# Reworking a nanobody interface on an ArsR family regulator

Target, an ArsR family transcriptional regulator from Geobacteraceae (possibly one domain of it): MDSHKSIAHLLKILGHPIRLKILLSMVNESKSVKNISEYLGLKQTTVSKHVALLKMNGIIEGKRNSSAMHYAIINSQAKKLINSLVCNTTQTNNVI

Binder, the starting nanobody of 117 residues: QVQLQESGGGLVQPGGSLRLSCAASGSISSRYVMGWYRQAPGKQREPVAISASGNGALYAEPVKGRFTISRDNAQNKVYLQMNSLKPEDTAVYYCWLLDVKGLKSSWGQGTQVTVSS

Predicted starting complex, target first:
């Protein structure tokens, strides 16, 4: 994804409630559709549709890991936005 | 779970203004992403404005420069100021909240905005 695209343009892609949850669920590690579905309590068919849309728009990319495709955020503006949402929670590295 | 209730919708002439309000049932915190979505007749619900839990806001292209999202944490409210309204803005407007810890979300019941002469 070209970094010259506006933040408003990204809202069209990222602003769907389910897609935002999907991106937040993978902020710390890549996940398969099955992992995301279980993590969010959503049907795999629903997650798969939104993952496909995110991949088509260059927001995430898949890499084969063991026997399943795992997806991670690769778009720099999307990663920055998603990280800013997580950073506003008082996040510390707890050993626990 | 946070409960959300919208108000401030109504009938307004083109070029007019409305301010939508969304009351939350508990303390809204910096960990919450909050936003406004709308659904016009026969269309899918779409994002209008999203406030990050810190500073900053994202706006859909058709409303940029005309709509402003804001928070009042002391009153547990989020607002959408809508200026220069157009018939295309006619929709049910929904408040939305996402707790980024646990990724649970809540919707309001919706408030109708009608822009017509």
């Amino acid at each position: 994804m070209d970094s010259h695209k506006s933040i408003a343009h990204l809202l069209k892609i990222l602003g769907h409630p389910i897609r935002l949850k999907i991106l937040l669920s993978m902020v710390n590690e890549s996940k398969s559709v099955k992992n995301i579905s279980e993590y969010l309590g959503l049907k795999q068919t629903t997650v798969s549709k939104h993952v496909a849309l995110l991949k088509m728009n260059g927001i995430i990319e898949g890499k084969r890991n063991s026997s399943a495709m795992h997806y991670a955020i690769i778009n720099s503006q999307a990663k920055k936005l998603i990280n800013s949402l997580v950073c506003n929670t008082t996040q510390t590295n707890n050993v626990i | 779970q946070v409960q959300l209730q919208e108000s401030g919708g109504g009938l307004v002439q083109p070029g007019g203004s409305l301010r939508l309000s969304c009351a939350a049932s508990g303390s809204i915190s910096s960990r919450y992403v909050m936003g406004w979505y709308r659904q016009a007749p026969g269309k899918q619900r779409e994002p209008v404005a999203i406030s990050a839990s810190g500073n900053g806001a994202l706006y859909a292209e058709p409303v940029k420069g005309r709509f402003t999202i804001s928070r009042d944490n002391a009153q547990n409210k989020v607002y959408l100021q809508m200026n220069s309204l157009k018939p295309e803005d006619t929709a049910v407007y929904y408040c939305w909240l996402l707790d980024v810890k646990g990724l649970k979300s809540s919707w309001g019941q919706g408030t109708q905005v009608t822009v017509s002469s």

## The site and the starting interface

ArsR family proteins are typically DNA-binding repressors, many of which respond to metal ions. Every structure and outcome below was computed rather than measured, and any of the predicted binding effects could be wrong. Binder residues were numbered sequentially along the chain, not by an antibody scheme.

The site on the target combined helical surface, including L11, P17, K21, L24, L40, L81 and L85, with a loop spanning C87 to Q91. It was largely greasy, with a positive charge at K21 and polar groups along the loop.

In the starting design, V33 (CDR1) and A52 (CDR2) of the binder packed on target L85, and binder L58 (CDR2) packed on target L11 and L81. Binder S53 (CDR2) hydrogen-bonded to target N88. In CDR3, binder W96 lay against target P17 and L20, L98 against K21, and L103 among L24, S25, Y39 and L40, while S105 hydrogen-bonded to K21. The framework added Y37, P47, E61 and W107, which met the target around A8, G15 and P17. This design was the first reference.

## Trial 1: G54→H, L58→K and W96→R

Relative to the reference, the combined substitutions G54→H, L58→K and W96→R were predicted to weaken binding, so the reference stood. Binder G54 had made only slight contact with target N88, but L58 had packed on L11 and L81, and W96 on P17 and L20. None of the three new side chains could be placed reliably. Putting positive charge where two greasy side chains had been probably suited this surface poorly, though the trial could not separate the three effects.

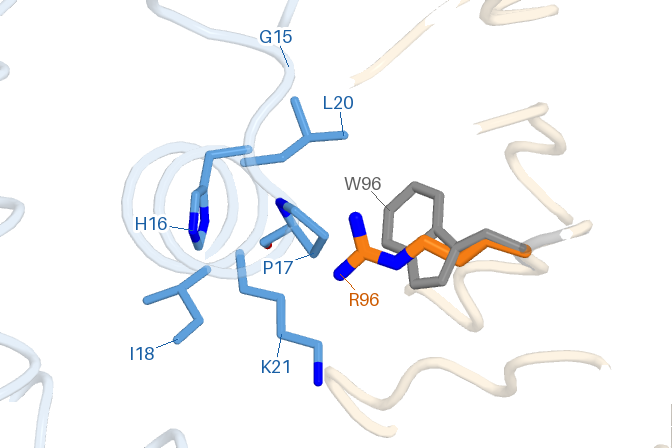
Close-up of W96→R, laid onto the earlier design's pose, with the old side chain gray, the new one orange and target residues including P17, L20 and K21 blue. Here and below, any dashes link polar atoms that lie close in one sampled model; the discussion ignores those that don't recur across predictions.

## Trial 2: Y59→F and L98→Y

Introducing Y59→F and L98→Y into the binder was predicted to lower its affinity for the target, and neither was kept. Binder Y59, in CDR2, had only grazed target L11, whereas L98, in CDR3, had packed on target K21. The model gave no dependable position for either replacement. Both changes concerned a single hydroxyl or a ring, and the contacts did not show which one mattered.

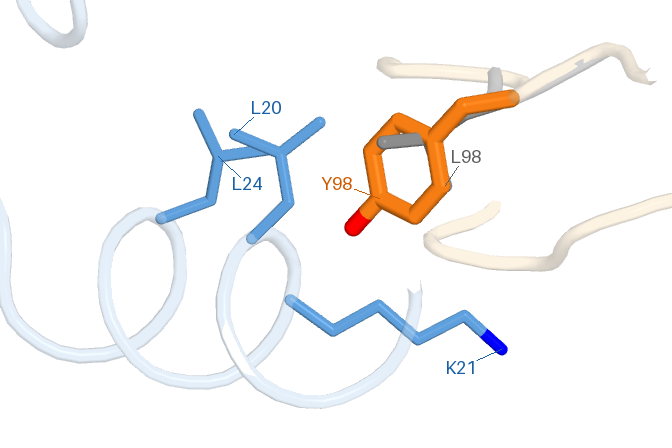
Close-up of L98→Y, laid onto the earlier design's pose, near target residues L20, K21 and L24.

## Trial 3: L103→R

For the L103→R variant, the interface with the target was predicted to bind worse, and L103 was retained. This CDR3 leucine had packed among target L24, S25, Y39 and L40. The arginine's placement was uncertain. A likely reason for the loss was that a long, charged side chain replaced a greasy one in a mostly greasy setting.

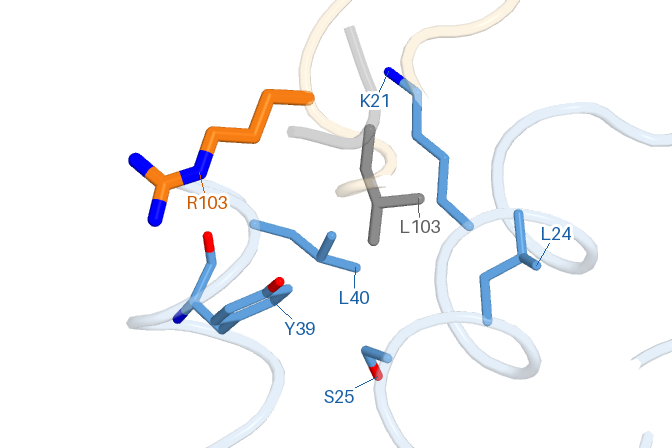
Close-up of L103→R beside target residues K21, L24, S25, Y39 and L40.

## Trial 4: S53→D

With S53→D, the binder was predicted to rank below the reference, which remained unchanged. Binder S53, in CDR2, had both hydrogen-bonded to and packed on target N88. The aspartate's contacts could not be assigned with confidence. The substitution swapped a small neutral group for a negative charge, and no positively charged target residue was among S53's contacts to reward it.

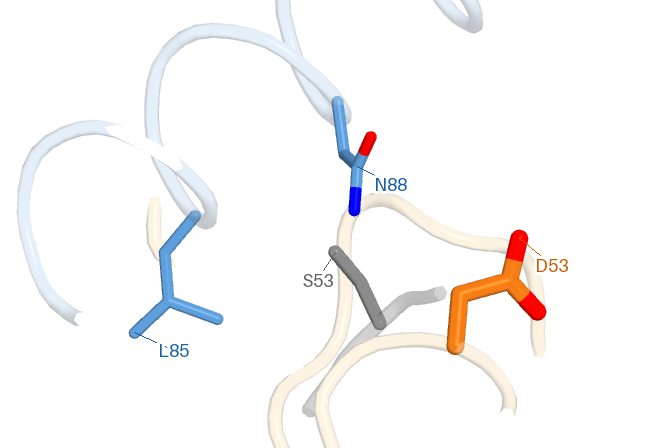
Close-up of S53→D near target residues L85 and N88.

## Trial 5: Y59→G

The substitution Y59→G, compared with the reference, was predicted to produce looser binding, and Y59 stayed. The tyrosine had made just a marginal contact with target L11, and glycine has no side chain with which to replace it. The modelled interface was not settled enough to say more, and so small a contact did not fully account for the result.

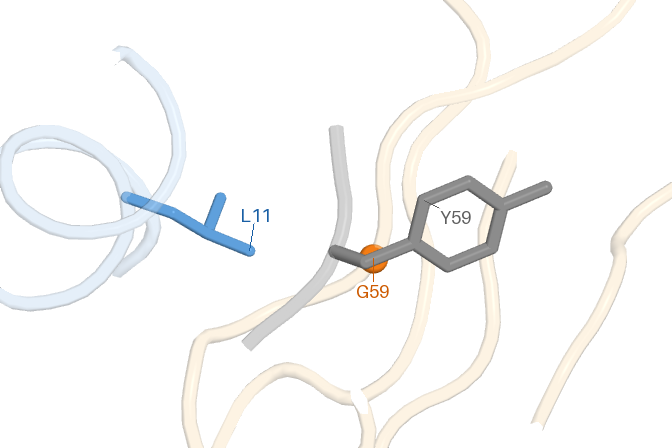
Close-up of Y59→G, laid onto the earlier design's pose, near target residue L11.

## Trial 6: R31→H

Relative to the reference, R31→H was predicted to weaken binding, and it was not adopted. Binder R31, in CDR1, had held no lasting contact with the target, and the histidine could not be located with confidence. The contacts therefore offered no explanation.

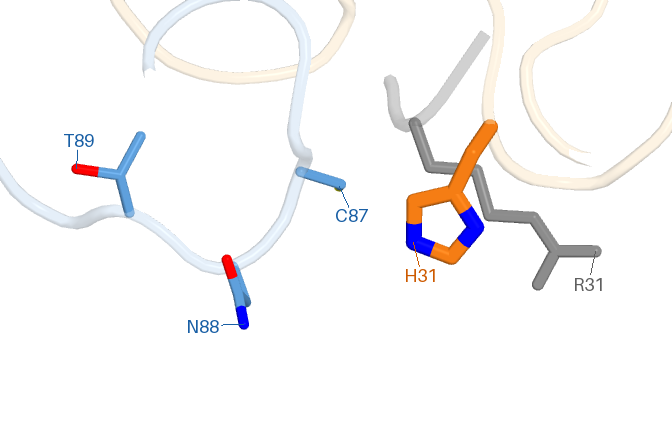
Close-up of R31→H near target residues C87, N88 and T89.

## Trial 7: L103→F

Introducing L103→F into the binder was predicted to lower its affinity for the target, so L103 was again retained. The leucine's partners were target L24, S25, Y39 and L40, and the phenylalanine's were left unresolved. Since phenylalanine is also greasy, its greater bulk was the more plausible difficulty.

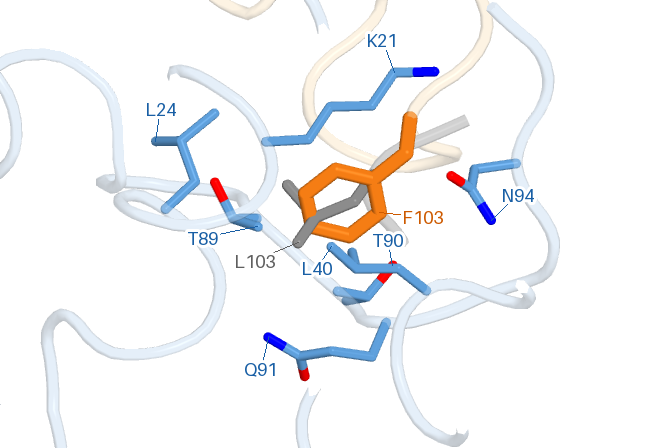
Close-up of L103→F near target residues K21, L24, L40 and T90.

## Trial 8: V33→P and L58→M

For the variant carrying V33→P and L58→M, the interface with the target was predicted to bind worse, and both substitutions were dropped. Binder V33 had packed on target L85, and L58 on L11 and L81. Neither new side chain had a trustworthy position. Proline restricts the backbone, which may have disturbed CDR1, but the pairing left the blame unassigned.

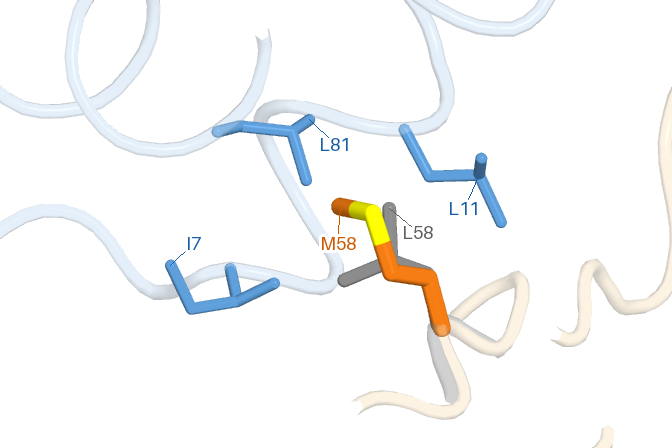
Close-up of L58→M, laid onto the earlier design's pose, near target residues I7, L11 and L81.

## Trial 9: S105→D

With S105→D, the binder was predicted to rank above the reference, and the variant became the new reference. Binder S105, in CDR3, had hydrogen-bonded to target K21. D105 instead packed on K21 and formed a salt bridge with it. The pairing of opposite charges probably explained the gain, and as the only change made, S105→D could be credited with it.

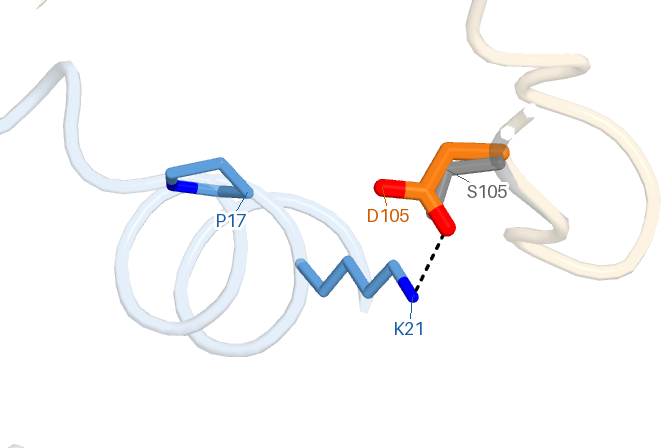
Close-up of S105→D near target residues P17 and K21.

## Trial 10: L58→I and D105→N

The pair L58→I and D105→N, compared with the reference, was predicted to produce much looser binding, and D105 and L58 were kept. In this reference, binder L58 packed on target L81 and D105 held its salt bridge to K21. Neither replacement was placed with certainty. Asparagine is close to aspartate in size but uncharged, so losing the charge pairing probably contributed. The share due to L58→I was unknown.

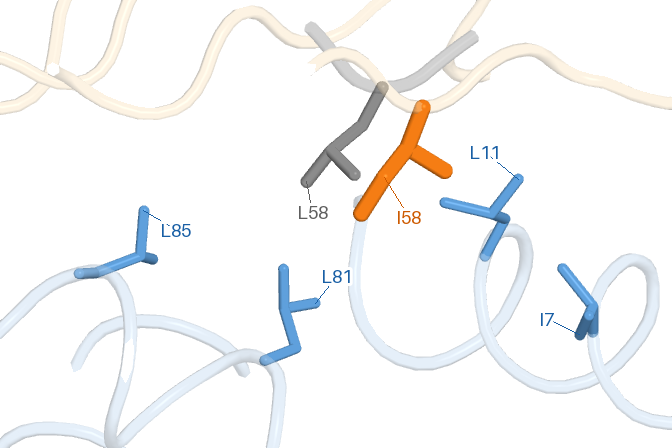
Close-up of L58→I near target residues I7, L11, L81 and L85.

## Trial 11: V33→D, A52→K and Y59→F

Relative to the reference, V33→D, A52→K and Y59→F together were predicted to weaken binding severely, and none was carried forward. Binder V33 and A52 had both packed on target L85, while Y59 only brushed L11. The new contacts remained undetermined. Two charged side chains facing a leucine were a probable cause, though the three changes were never separated.

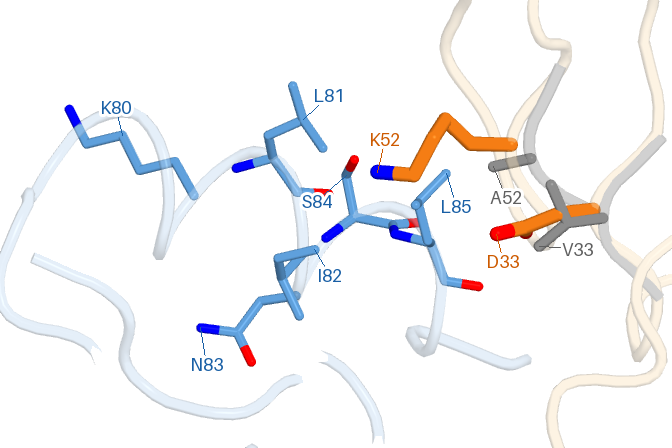
Close-up of V33→D and A52→K, laid onto the earlier design's pose, near target residues L81, S84 and L85.

## Trial 12: L58→S, L103→I and D105→N

Introducing L58→S, L103→I and D105→N into the binder was predicted to lower its affinity for the target by a large margin, and the reference held. The substitutions touched binder L58 on target L81, L103 among K21, L24, S25, Y39 and L40, and the D105 salt bridge to K21. No replacement settled into a clear position. Lost greasy surface at 58 and lost charge at 105 may both have counted.

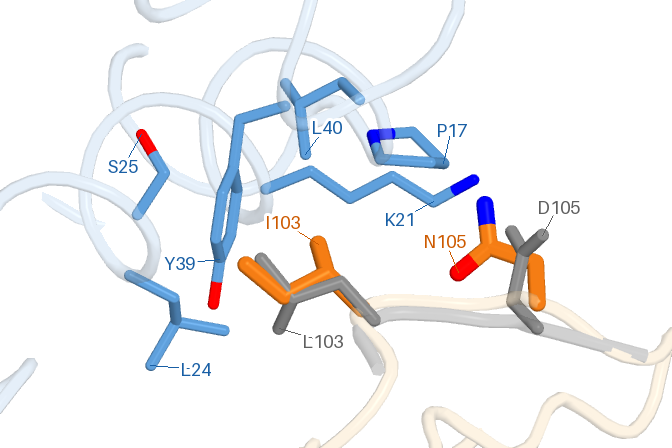
Close-up of L103→I and D105→N, laid onto the earlier design's pose, near target residues K21, L24, Y39 and L40.

## Trial 13: D105→Y

For the D105→Y variant, the interface with the target was predicted to bind far worse, and D105 stayed. The aspartate had packed on target K21 and paired with its charge. Tyrosine, whose own contacts were unclear, is bulky and normally uncharged, so it could not be expected to replace that salt bridge.

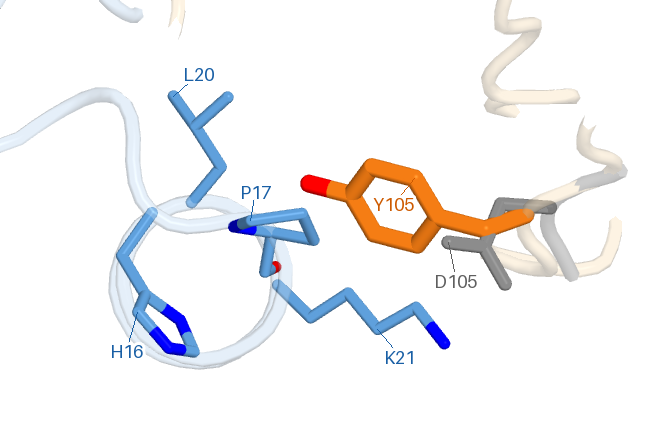
Close-up of D105→Y, laid onto the earlier design's pose, near target residues H16, P17, L20 and K21.

## Trial 14: R31→T, S53→Y and V100→L

With R31→T, S53→Y and V100→L, the binder was predicted to rank above the reference, and all three were carried forward. Binder R31 had touched target N88 lightly, and T31 held nothing lasting. Position 53 lacked a steady contact both before and after. V100, in CDR3, had skimmed target L85, and L100 reached L24, L85 and V86 just as lightly. These faint changes did not explain the gain, which belonged to the set.

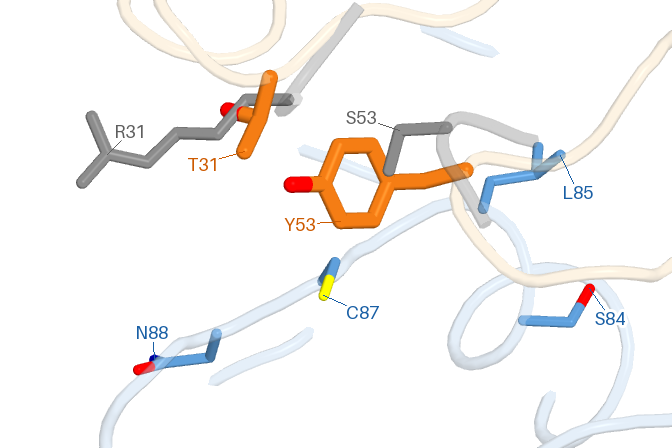
Close-up of R31→T and S53→Y near target residues S84, L85, C87 and N88.

## Trial 15: G56→Y and Y59→E

The pair G56→Y and Y59→E, compared with the reference, was predicted to produce tighter binding, and both entered the new reference. Binder G56, in CDR2, had made no steady contact, whereas Y56 packed on target S84 and L85. E59 made only light contact with A8 and L11. Nearby, binder I50 now packed on L85, N55 on T90 and L58 on I7. The added aromatic surface at 56 was a likely contributor, but the two substitutions were not tested apart.

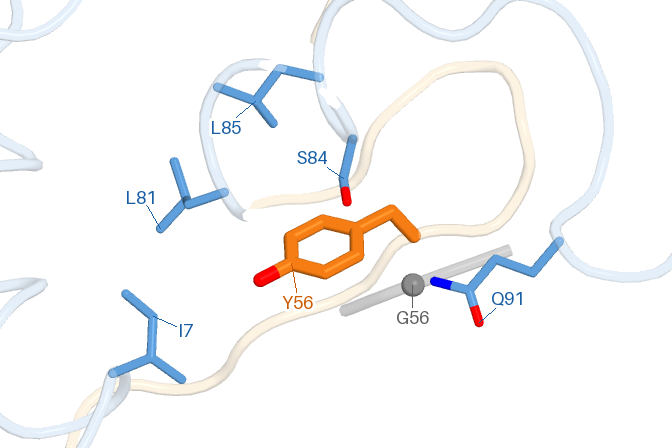
Close-up of G56→Y near target residues I7, L81, S84, L85 and Q91.

## Trial 16: Y56→M and L103→F

Relative to the reference, Y56→M and L103→F were predicted to weaken binding greatly, and neither was kept. Binder M56 still packed on target S84 but no longer on L85. F103 kept L24, Y39 and L40, lost S25 and gained a hydrogen bond from its backbone to K21. Binder Y53 newly packed on N88, yet I50 lost L85, N55 lost T90 and L58 lost L11. This wider loss of CDR2 contacts probably outweighed the gains.

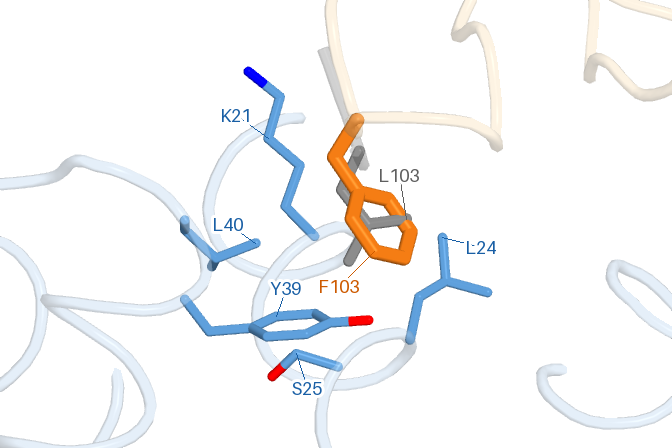
Close-up of L103→F near target residues K21, L24, S25, Y39 and L40.

## Trial 17: I50→N and Y56→Q

Introducing I50→N and Y56→Q into the binder was predicted to lower its affinity for the target sharply, and the reference was unchanged. Binder I50 had packed on target L85, and Y56 on S84 and L85. The positions of both new side chains were doubtful. Each substitution put a polar amide where a greasy or aromatic group had met L85, a probable mismatch.

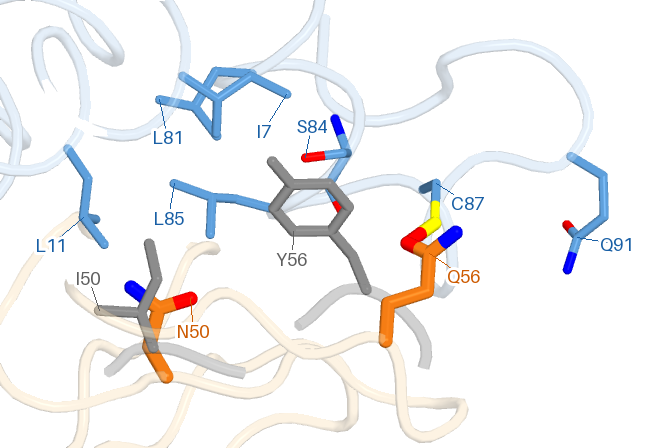
Close-up of I50→N and Y56→Q near target residues L81, S84, L85 and Q91.

## Trial 18: G54→S, N55→D and Y56→I

For the variant with G54→S, N55→D and Y56→I, the interface with the target was predicted to bind worse, and the reference stood. Binder G54 had shared a backbone-to-backbone hydrogen bond with target Q91, while the S54 side chain bonded to the backbone of C87 instead. D55 lost the packing of N55 on T90, and I56 kept S84 but not L85. Binder I50 also lost L85, and L58 lost I7 and L11. The combined loss of packing was a reasonable explanation, with no single culprit.

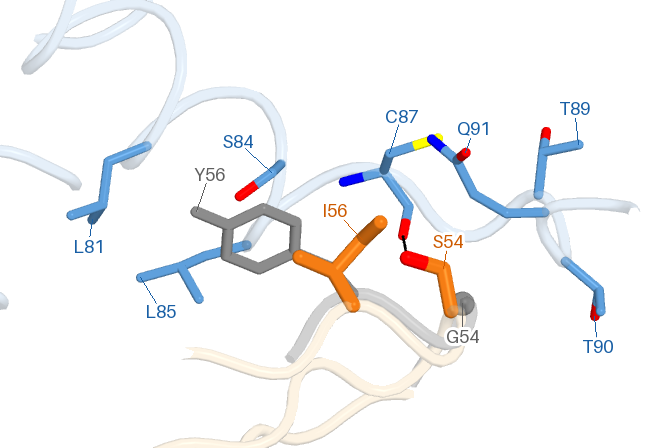
Close-up of G54→S and Y56→I near target residues S84, L85, C87 and Q91.

## The final design

The best design was the reference set in trial 15, carrying R31→T, S53→Y, G56→Y, Y59→E, V100→L and S105→D. It was predicted to bind far better than the starting design.

Final binder: QVQLQESGGGLVQPGGSLRLSCAASGSISSTYVMGWYRQAPGKQREPVAISAYGNYALEAEPVKGRFTISRDNAQNKVYLQMNSLKPEDTAVYYCWLLDLKGLKDSWGQGTQVTVSS

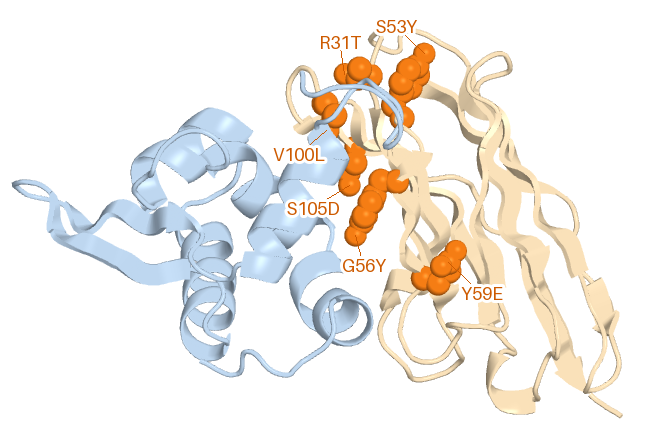
The whole final complex, with the target pale blue, the binder pale orange and the side chains that differ from the start shown as orange spheres.

## What this target wants from a binder

The clearest preference was for a negative charge facing target K21. Aspartate at binder position 105 was predicted to be better than serine and far better than tyrosine, each tested alone. Asparagine also fared badly there, though only alongside other changes.

Next came greasy contact with target L85, supplied in the final model by binder V33, I50, A52 and Y56. Charged or polar replacements appeared only in losing combinations, which argued for caution without proving any one of them harmful. At position 56 the predictions favored tyrosine: methionine, glutamine and isoleucine all came in weaker sets, and where their contacts could be seen, L85 had been lost.

Binder L103 suited the pocket formed by target L24, S25, Y39 and L40. Arginine and phenylalanine each did worse there alone, so the predictions favored a greasy side chain of modest size. Binder L58, against target I7, A8, L11 and L81, was also best left as leucine, although its alternatives were always tested in company. The same doubt applied to W96, which covered target P17 and L20.

Along the target's loop, the predictions favored keeping binder G54 and N55, which met Q91 and T90. Positions 31, 53, 59 and 100 were less certain. Their final residues arrived in successful groups, and their contacts were too slight to show what each contributed.